# Nanobody mutations against a Chloroflexota NUDIX hydrolase

Target, a NUDIX hydrolase from Chloroflexota: MPGPNLPADPGPPAAADIPPPDDPRPWQTLSTRQAFRNRWVGVALDQVHLPTGAVYEYTRLEPAGVGVGVVGFNAAGQVLLEREYRHGVGQVIWQLPGGLASPEEDLQAAGLRELLEETGYAPRAVTGETVRYLGAVWDNPALGPGQSHLFAAWDLVPVDRPRRDPAELVTLHWRSPGWLQEAVRRGEIQDRVVVAAVAYCMLNGWI

Starting nanobody, numbered sequentially along the chain: DVQLVESGGGLVQPGGSLRLSCAASESSISGFFMAWYRQGPGEQRELVAVIDPKGDTWYADSVKGRFTISRDNAKNMVYLLMSNLRPEDTAVYYCNRYMQEPWGQGTQVTVSS

Predicted starting complex, target first:
């Protein structure tokens, strides 16, 4: 069953909010240098001029690309999740299928491609009722502009996949939306992409 | 901006075979996941098969074992070999980059007794 009672497009937010009269001012970047880069991340050091007159060196991360993630449902309404060891936090965590979009790749297509590659599932049909954009979150705006874009997909079906890599380090799990909401509520899932996807789905009445 | 033209459809008896072709132009497809979709009368367009740049393939359960997707990156071509065709395979077949637009006109496959 596709997501129950998919709501009408909620429409854009109000065209503009008037900022408070004492709203903070953006800083001025005076110069930038690259302190580090590999295929995953860059580190830039900005000399910035604060409105107070102070000059600071600000450390900024440059992401490898734009993130995508998919909260996917089968016909029974279960959500597809992954278990994976994430060295950055030193733990096996719950996460959504996802990855990075290629530079010229449509973000929805990138999300569904990552879903297919990692899980062997795809929506049975491609329609505005079976795949919907949820929204985006900044990965860590204190350090950089990285974002993750989230999609919901319904009526996921298995698609026959190639022979799996023997070093596959991800396991797949179907869980009820109720289980997922409770795991988030209790803090058992702390991955921001999962938490945000749950929030968007609840706000739209889909779970 | 890639242009995709499907061909090779036709009328065939149950149990027969057809080979569909997808010619890409204006841009290379070599780095993309490519797919075949189909849309039967009164039905939604649905995924049939996917092939990645390295030649790994995925198939919908309804065609597994009967259809074969392949590609020739040097010729900028994607193919769908359909064997043991059934009346329920009757549809317009479309080729595209996986889950992307725009769609071509497709090629009609009709399987009838």
């Amino acid at each position: 069953m596709p997501g129950p009672n998919l709501p009408a497009d909620p429409g854009p937010p109000a065209a503009a909010d008037i900022p408070p009269p004492d709203d903070p001012r953006p800083w001025q970047t005076l110069s930038t240098r690259q302190a580090f880069r590999n295929r995953w991340v860059g580190v830039a050091l900005d000399q910035v001029h604060l409105p107070t007159g102070a000059v600071y060196e600000y450390t900024r991360l440059e992401p490898a690309g734009v993130g995508v993630g998919v909260v996917g449902f089968n016909a029974a309404g279960q959500v597809l999740l992954e278990r994976e060891y994430r060295h950055g936090v030193g733990q096996v965590i719950w996460q959504l299928p996802g990855g990075l979009a290629s530079p010229e790749e449509d973000l929805q297509a990138a999300g569904l491609r990552e879903l297919l590659e990692e899980t062997g599932y795809a929506p049975r049909a491609v329609t505005g009722e079976t795949v919907r954009y949820l929204g985006a979150v900044w990965d860590n705006p204190a350090l950089g502009p990285g974002q993750s874009h989230l999609f919901a997909a319904w009526d996921l079906v298995p698609v026959d996949r190639p022979r799996r890599d023997p070093a596959e380090l991800v396991t797949l799990h179907w869980r009820s939306p109720g289980w997922l909401q409770e795991a988030v509520r209790r803090g058992e899932i702390q991955d921001r992409v999962v938490v945000a996807a749950v929030a968007y789905c609840m706000l739209n009445g889909w779970i | 901006d890639v242009q995709l033209v499907e061909s090779g459809g036709g009328l065939v008896q149950p149990g027969g075979s057809l080979r569909l072709s997808c010619a890409a132009s204006e841009s290379s497809i070599s780095g993309f996941f490519m797919a075949w979709y189909r849309q039967g009368p009164g039905e939604q367009r649905e995924l049939v098969a996917v092939i990645d740049p390295k030649g790994d393939t995925w198939y919908a359960d309804s065609v597994k074992g009967r259809f074969t997707i392949s590609r020739d990156n040097a010729k900028n071509m994607v193919y769908l070999l359909m064997s043991n065709l059934r009346p329920e395979d009757t549809a317009v077949y479309y080729c595209n980059r996986y889950m992307q637009e725009p769609w071509g006109q497709g090629t009609q496959v009709t399987v009838s007794s």

All structures and outcomes here were predicted by computer, and none was measured in an experiment.

## D56S/Y98K

The D56S/Y98K design ranked far worse than the starting nanobody and was dropped. In CDR3, Y98 had rested against target L112, R113 and L116, while D56 in CDR2 had no consistent contact. The mutant could not be placed reliably. Lysine probably suited two leucines and an arginine poorly, though its effect was not isolated.

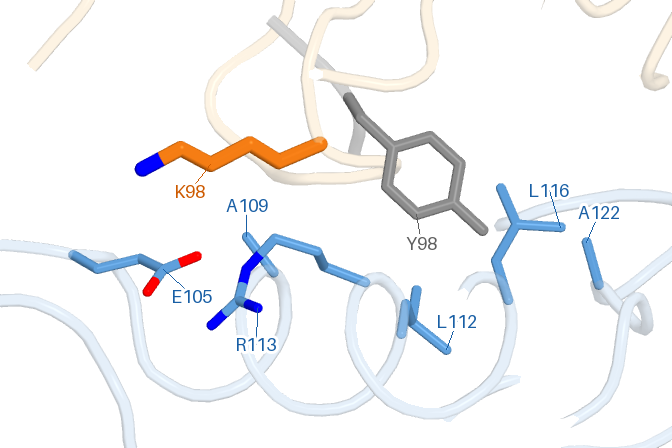
Y98K near target L112, R113 and L116, with the old side chain gray, the new one orange and target residues blue. Here and below, any dashes link polar atoms that lie close in one sampled model; only those that persist from model to model count as bonds in the text.

## Y98F

Y98F was predicted to be tolerated, ranking about level with the start, and was not kept. Phenylalanine touched the same target residues, L112, R113 and L116, suggesting that the ring mattered more than the hydroxyl.

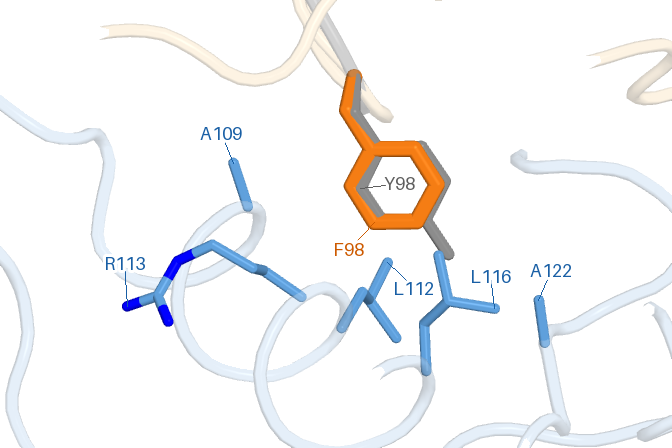
Y98F with target L112, R113 and L116.

## F33Y

With F33Y, predicted binding was essentially unchanged, so the start remained the working design. This CDR1 ring still lay against target R113 and E117 and added a hydrogen bond to E117. That bond may only have repaid the cost of displacing water.

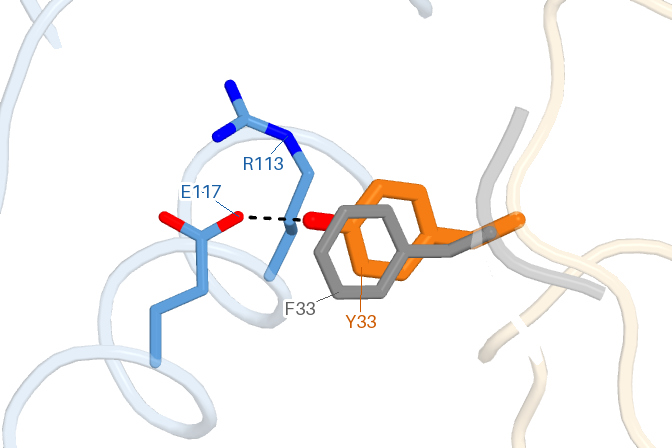
F33Y beside target R113 and E117.

## W58Y/Y59R

W58Y/Y59R ranked better and became the working design. In CDR2, W58 had contacted target L116 and D160; Y58 kept L116 and met loop residues V159, R161 and P162. Binder Y59 had only grazed target V159 and D160, whereas R59 formed a salt bridge and a backbone-to-backbone hydrogen bond with D160. Framework Y37 and W103 also gained contact with target V126. A closer fit to the loop plausibly helped, but neither mutation was tested alone.

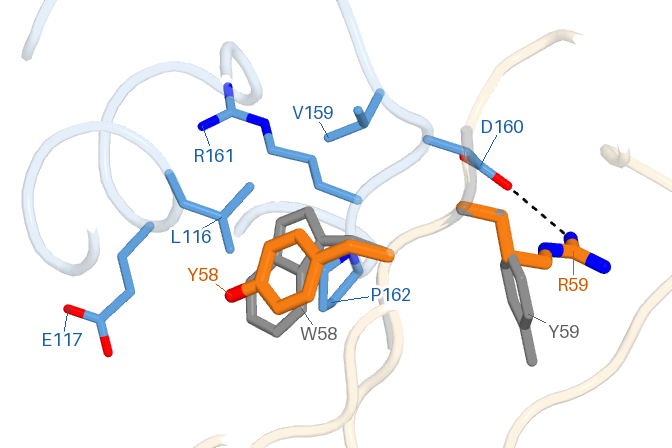
W58Y/Y59R with target L116 and V159 through P162.

## T57R/M99K

T57R/M99K was predicted to be severely damaging and was discarded. Binder M99 had sat against target L112, P123 and V126, while T57 only brushed the target's D160 to P162 stretch. No dependable complex emerged. Putting a charge into the nonpolar patch around position 99 was a likely cause, although R57 may have contributed.

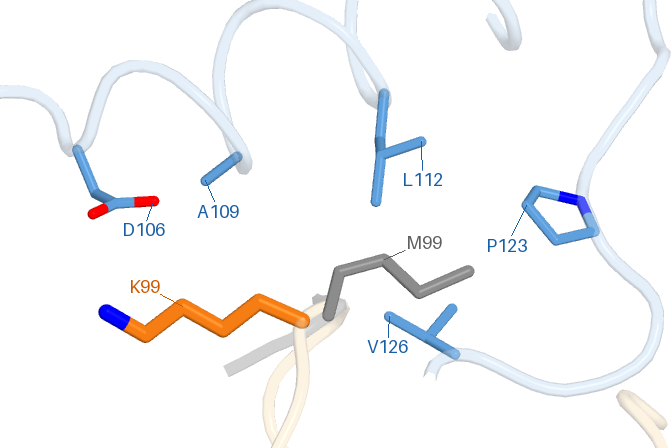
M99K near target L112, P123 and V126.

## Q100E/E101G

Q100E/E101G gave a better predicted binder, and both mutations were carried forward. E100 touched target A109 just as glutamine had, and binder position 101 had no lasting contact before or after. The contacts did not explain the gain.

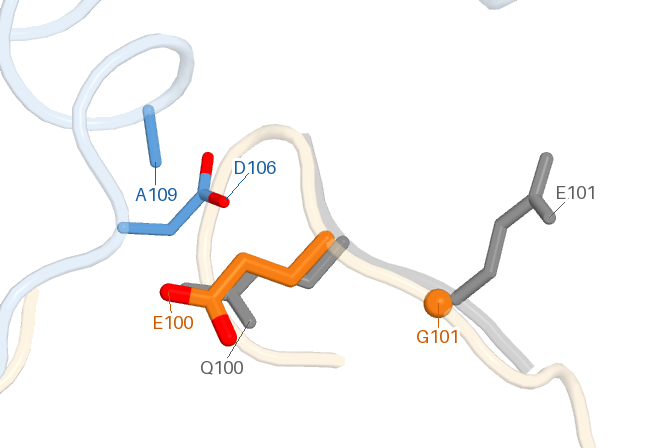
Q100E/E101G with target D106 and A109.

## Y98I/E100Y

Predicted binding was far weaker with Y98I/E100Y, and the working design stood. Y98 had covered target L112, R113 and L116, and E100 had met A109; the mutant's placement was uncertain. Branched isoleucine may have been a poor substitute for a flat ring on this helix, or tyrosine too bulky at 100.

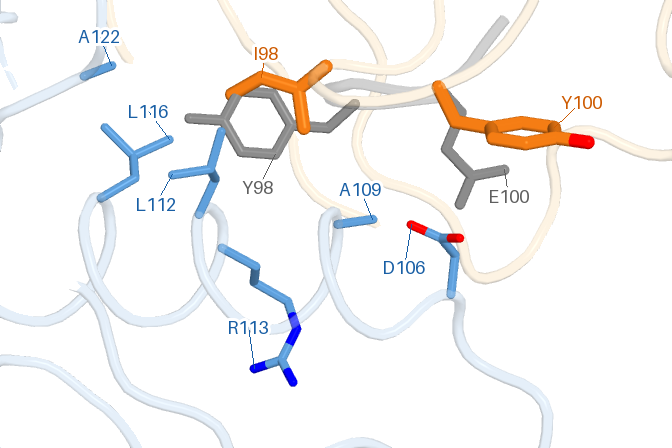
Y98I/E100Y with target A109, L112, R113 and L116.

## Y58R/Y98D

Y58R/Y98D ranked far lower and was set aside. Both tyrosines had touched target L116, with Y58 also reaching V159 and R161, and Y98 reaching L112 and R113. No trustworthy binding mode was found, perhaps because two charges replaced rings that had covered largely nonpolar surface.

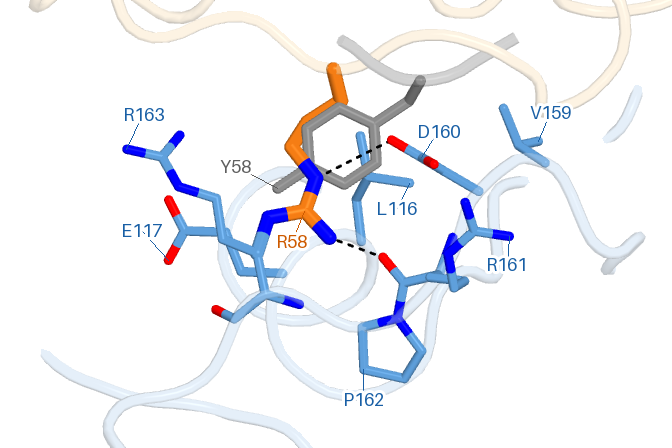
Y58R near target L116, V159 and R161.

## R59N/Y98L

The R59N/Y98L design was a much poorer predicted binder and was not adopted. Its position on the target was unresolved. Asparagine could not reproduce the salt bridge from R59 to target D160, and leucine lacked the ring that had spanned target L112, R113 and L116. Either loss could have been responsible.

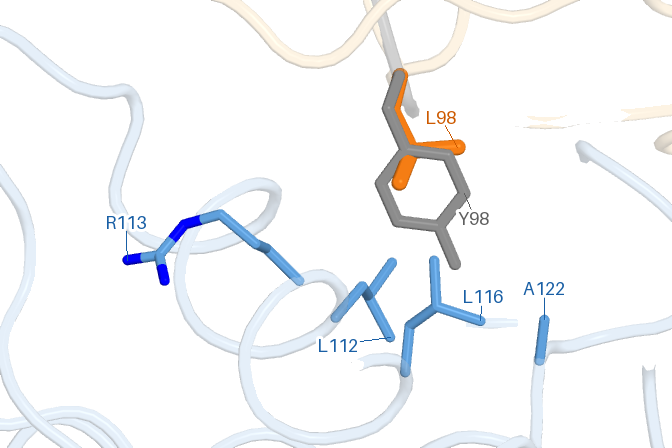
Y98L, overlaid on the earlier design's pose, with target L112, R113 and L116.

## M99F

M99F was predicted to be advantageous and joined the working design. Phenylalanine contacted target L112, P123 and V126, as methionine had, and framework E46 picked up target R124. A larger, more rigid hydrophobic side chain probably filled this patch more fully.

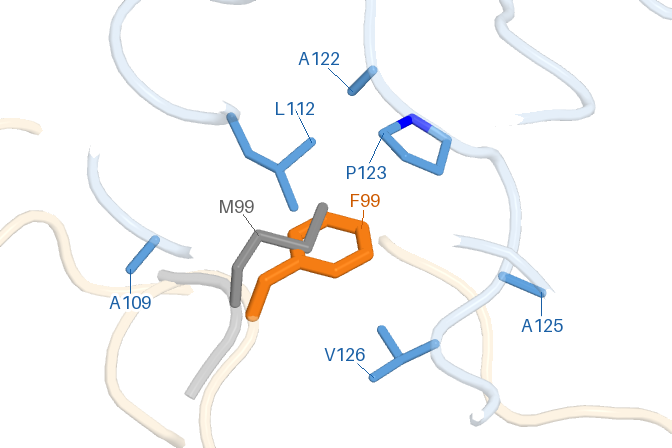
M99F with target L112, P123 and V126.

## Y58F/E100K

Y58F/E100K ranked far worse and was rejected. F58 retained target L116, R161 and P162 but lost V159. K100 gave up the contact with target A109, and binder Y98 lost target R113. The missing hydroxyl, the charge reversal or both may have loosened the fit.

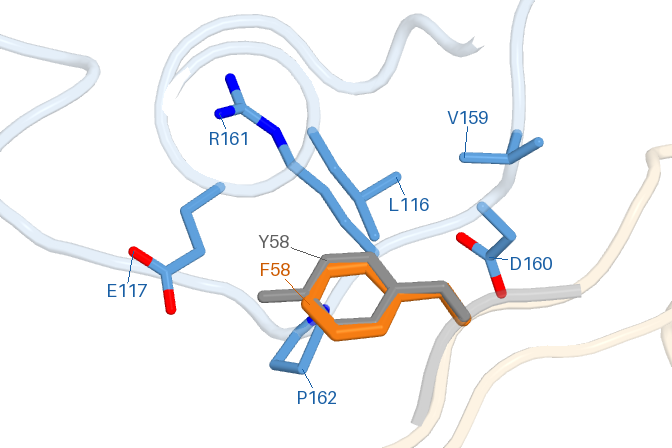
Y58F near target L116, V159, R161 and P162.

## E100M

E100M weakened predicted binding, so glutamate stayed. Methionine kept target A109 and added D106, but binder F33 lost its contact with target L116. The local contacts did not account for the drop, which may have reflected a shift elsewhere in the interface.

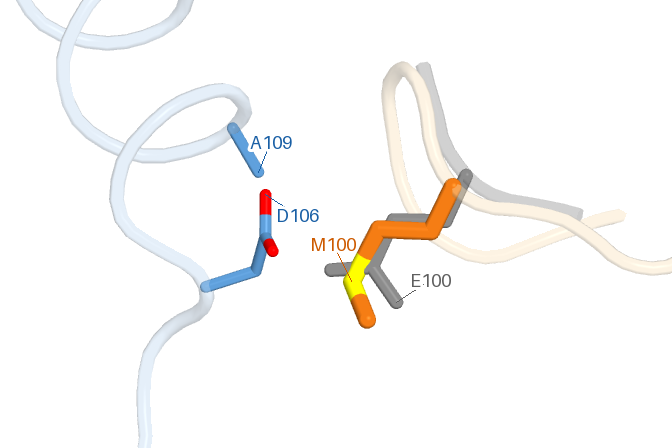
E100M beside target D106 and A109.

## Y58S/Y98F

Y58S/Y98F was predicted to be strongly damaging and was not retained. S58 hydrogen-bonded to the backbone of target D160 and still touched R161, but lost L116, V159 and P162. Binder F33 also lost target L116. F98 kept the tyrosine's contacts and had been tolerated alone in the starting nanobody, so removal of the ring at 58 was the likelier cause.

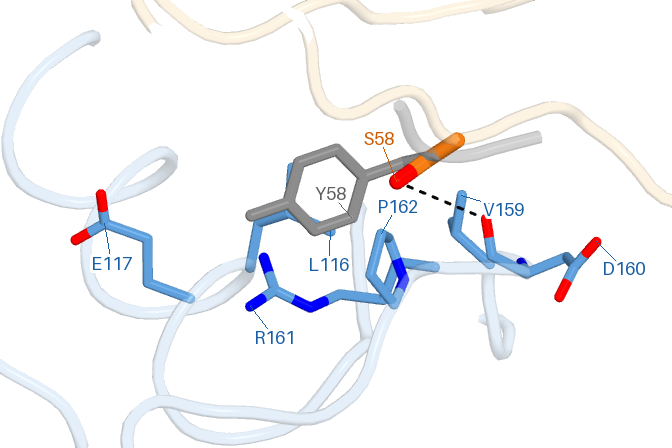
Y58S with target L116 and V159 through P162.

## V50R/D56E

V50R/D56E ranked far lower, leaving the working design unchanged. Binder V50 had touched target L116, and D56 by now lay against target P162. The mutant had no reliable placement. A long, charged arginine plausibly fitted badly where valine had met leucine, though D56E was not tested separately.

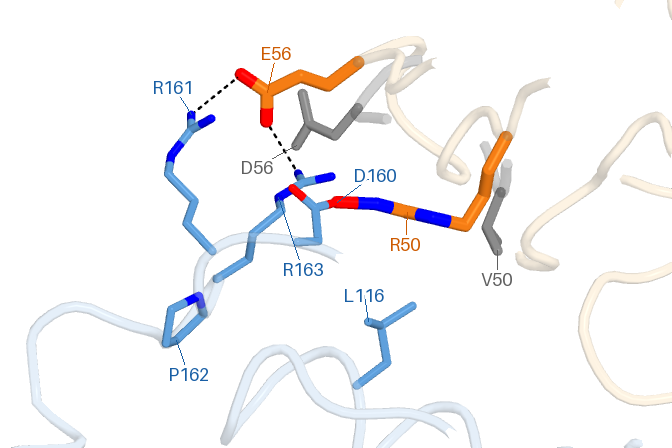
V50R/D56E near target L116 and P162.

## F33N/D56S

F33N/D56S was a far poorer predicted binder and was dropped. F33 had spanned target R113, L116 and E117, whereas N33 reached only R113. S56 preserved the contact with target P162, and binder D52 came close to the similarly charged target E117. Lost aromatic packing and charge repulsion probably both contributed, but the mutations' shares were not separated.

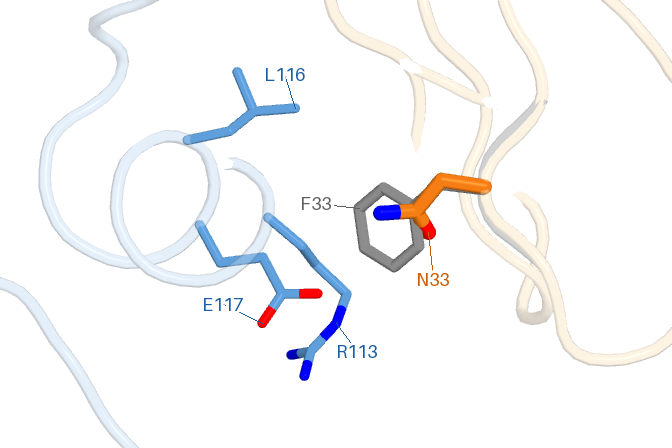
F33N with target R113, L116 and E117.

## W58Y/Y59R/M99F/Q100E/E101G

The best design combined these five mutations. It ranked far better than the start, and its interface was predicted with confidence.

Final sequence: DVQLVESGGGLVQPGGSLRLSCAASESSISGFFMAWYRQGPGEQRELVAVIDPKGDTYRADSVKGRFTISRDNAKNMVYLLMSNLRPEDTAVYYCNRYFEGPWGQGTQVTVSS

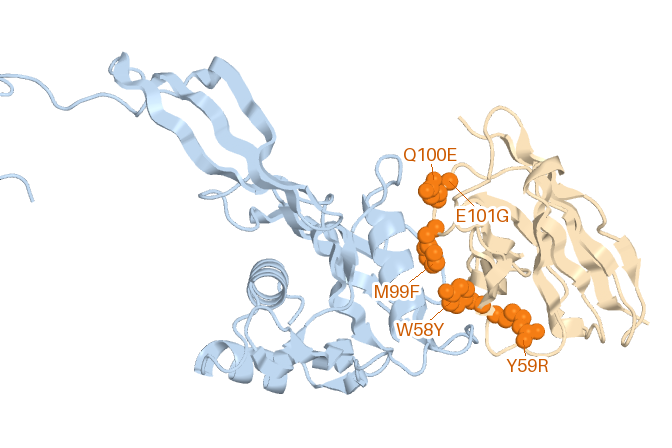
The final complex, with the target pale blue, the binder pale orange and side chains that differ from the start as orange spheres.

## What the predictions favored

The predictions favored aromatic side chains around the target helix bearing L112, R113 and L116. That meant phenylalanine or tyrosine at binder positions 33 and 98, phenylalanine at 99 toward target P123 and V126, and tyrosine at 58 bridging target L116 and the V159 to P162 loop. Binder V50 added a small nonpolar contact with L116.

Among polar residues, the favored design paired R59 with target D160 and placed E100, introduced alongside G101, by target A109. Its framework also took part: R45 and L47 made backbone hydrogen bonds with target V126 and R124, respectively, and Y37 and W103 touched V126.

The predictions disfavored designs with charges at binder positions 50, 58, 98 or 99, designs lacking a ring at 33, 58 or 98, and replacements of E100. Apart from E100M, those warnings came from paired mutations, so each was less certain for any single position.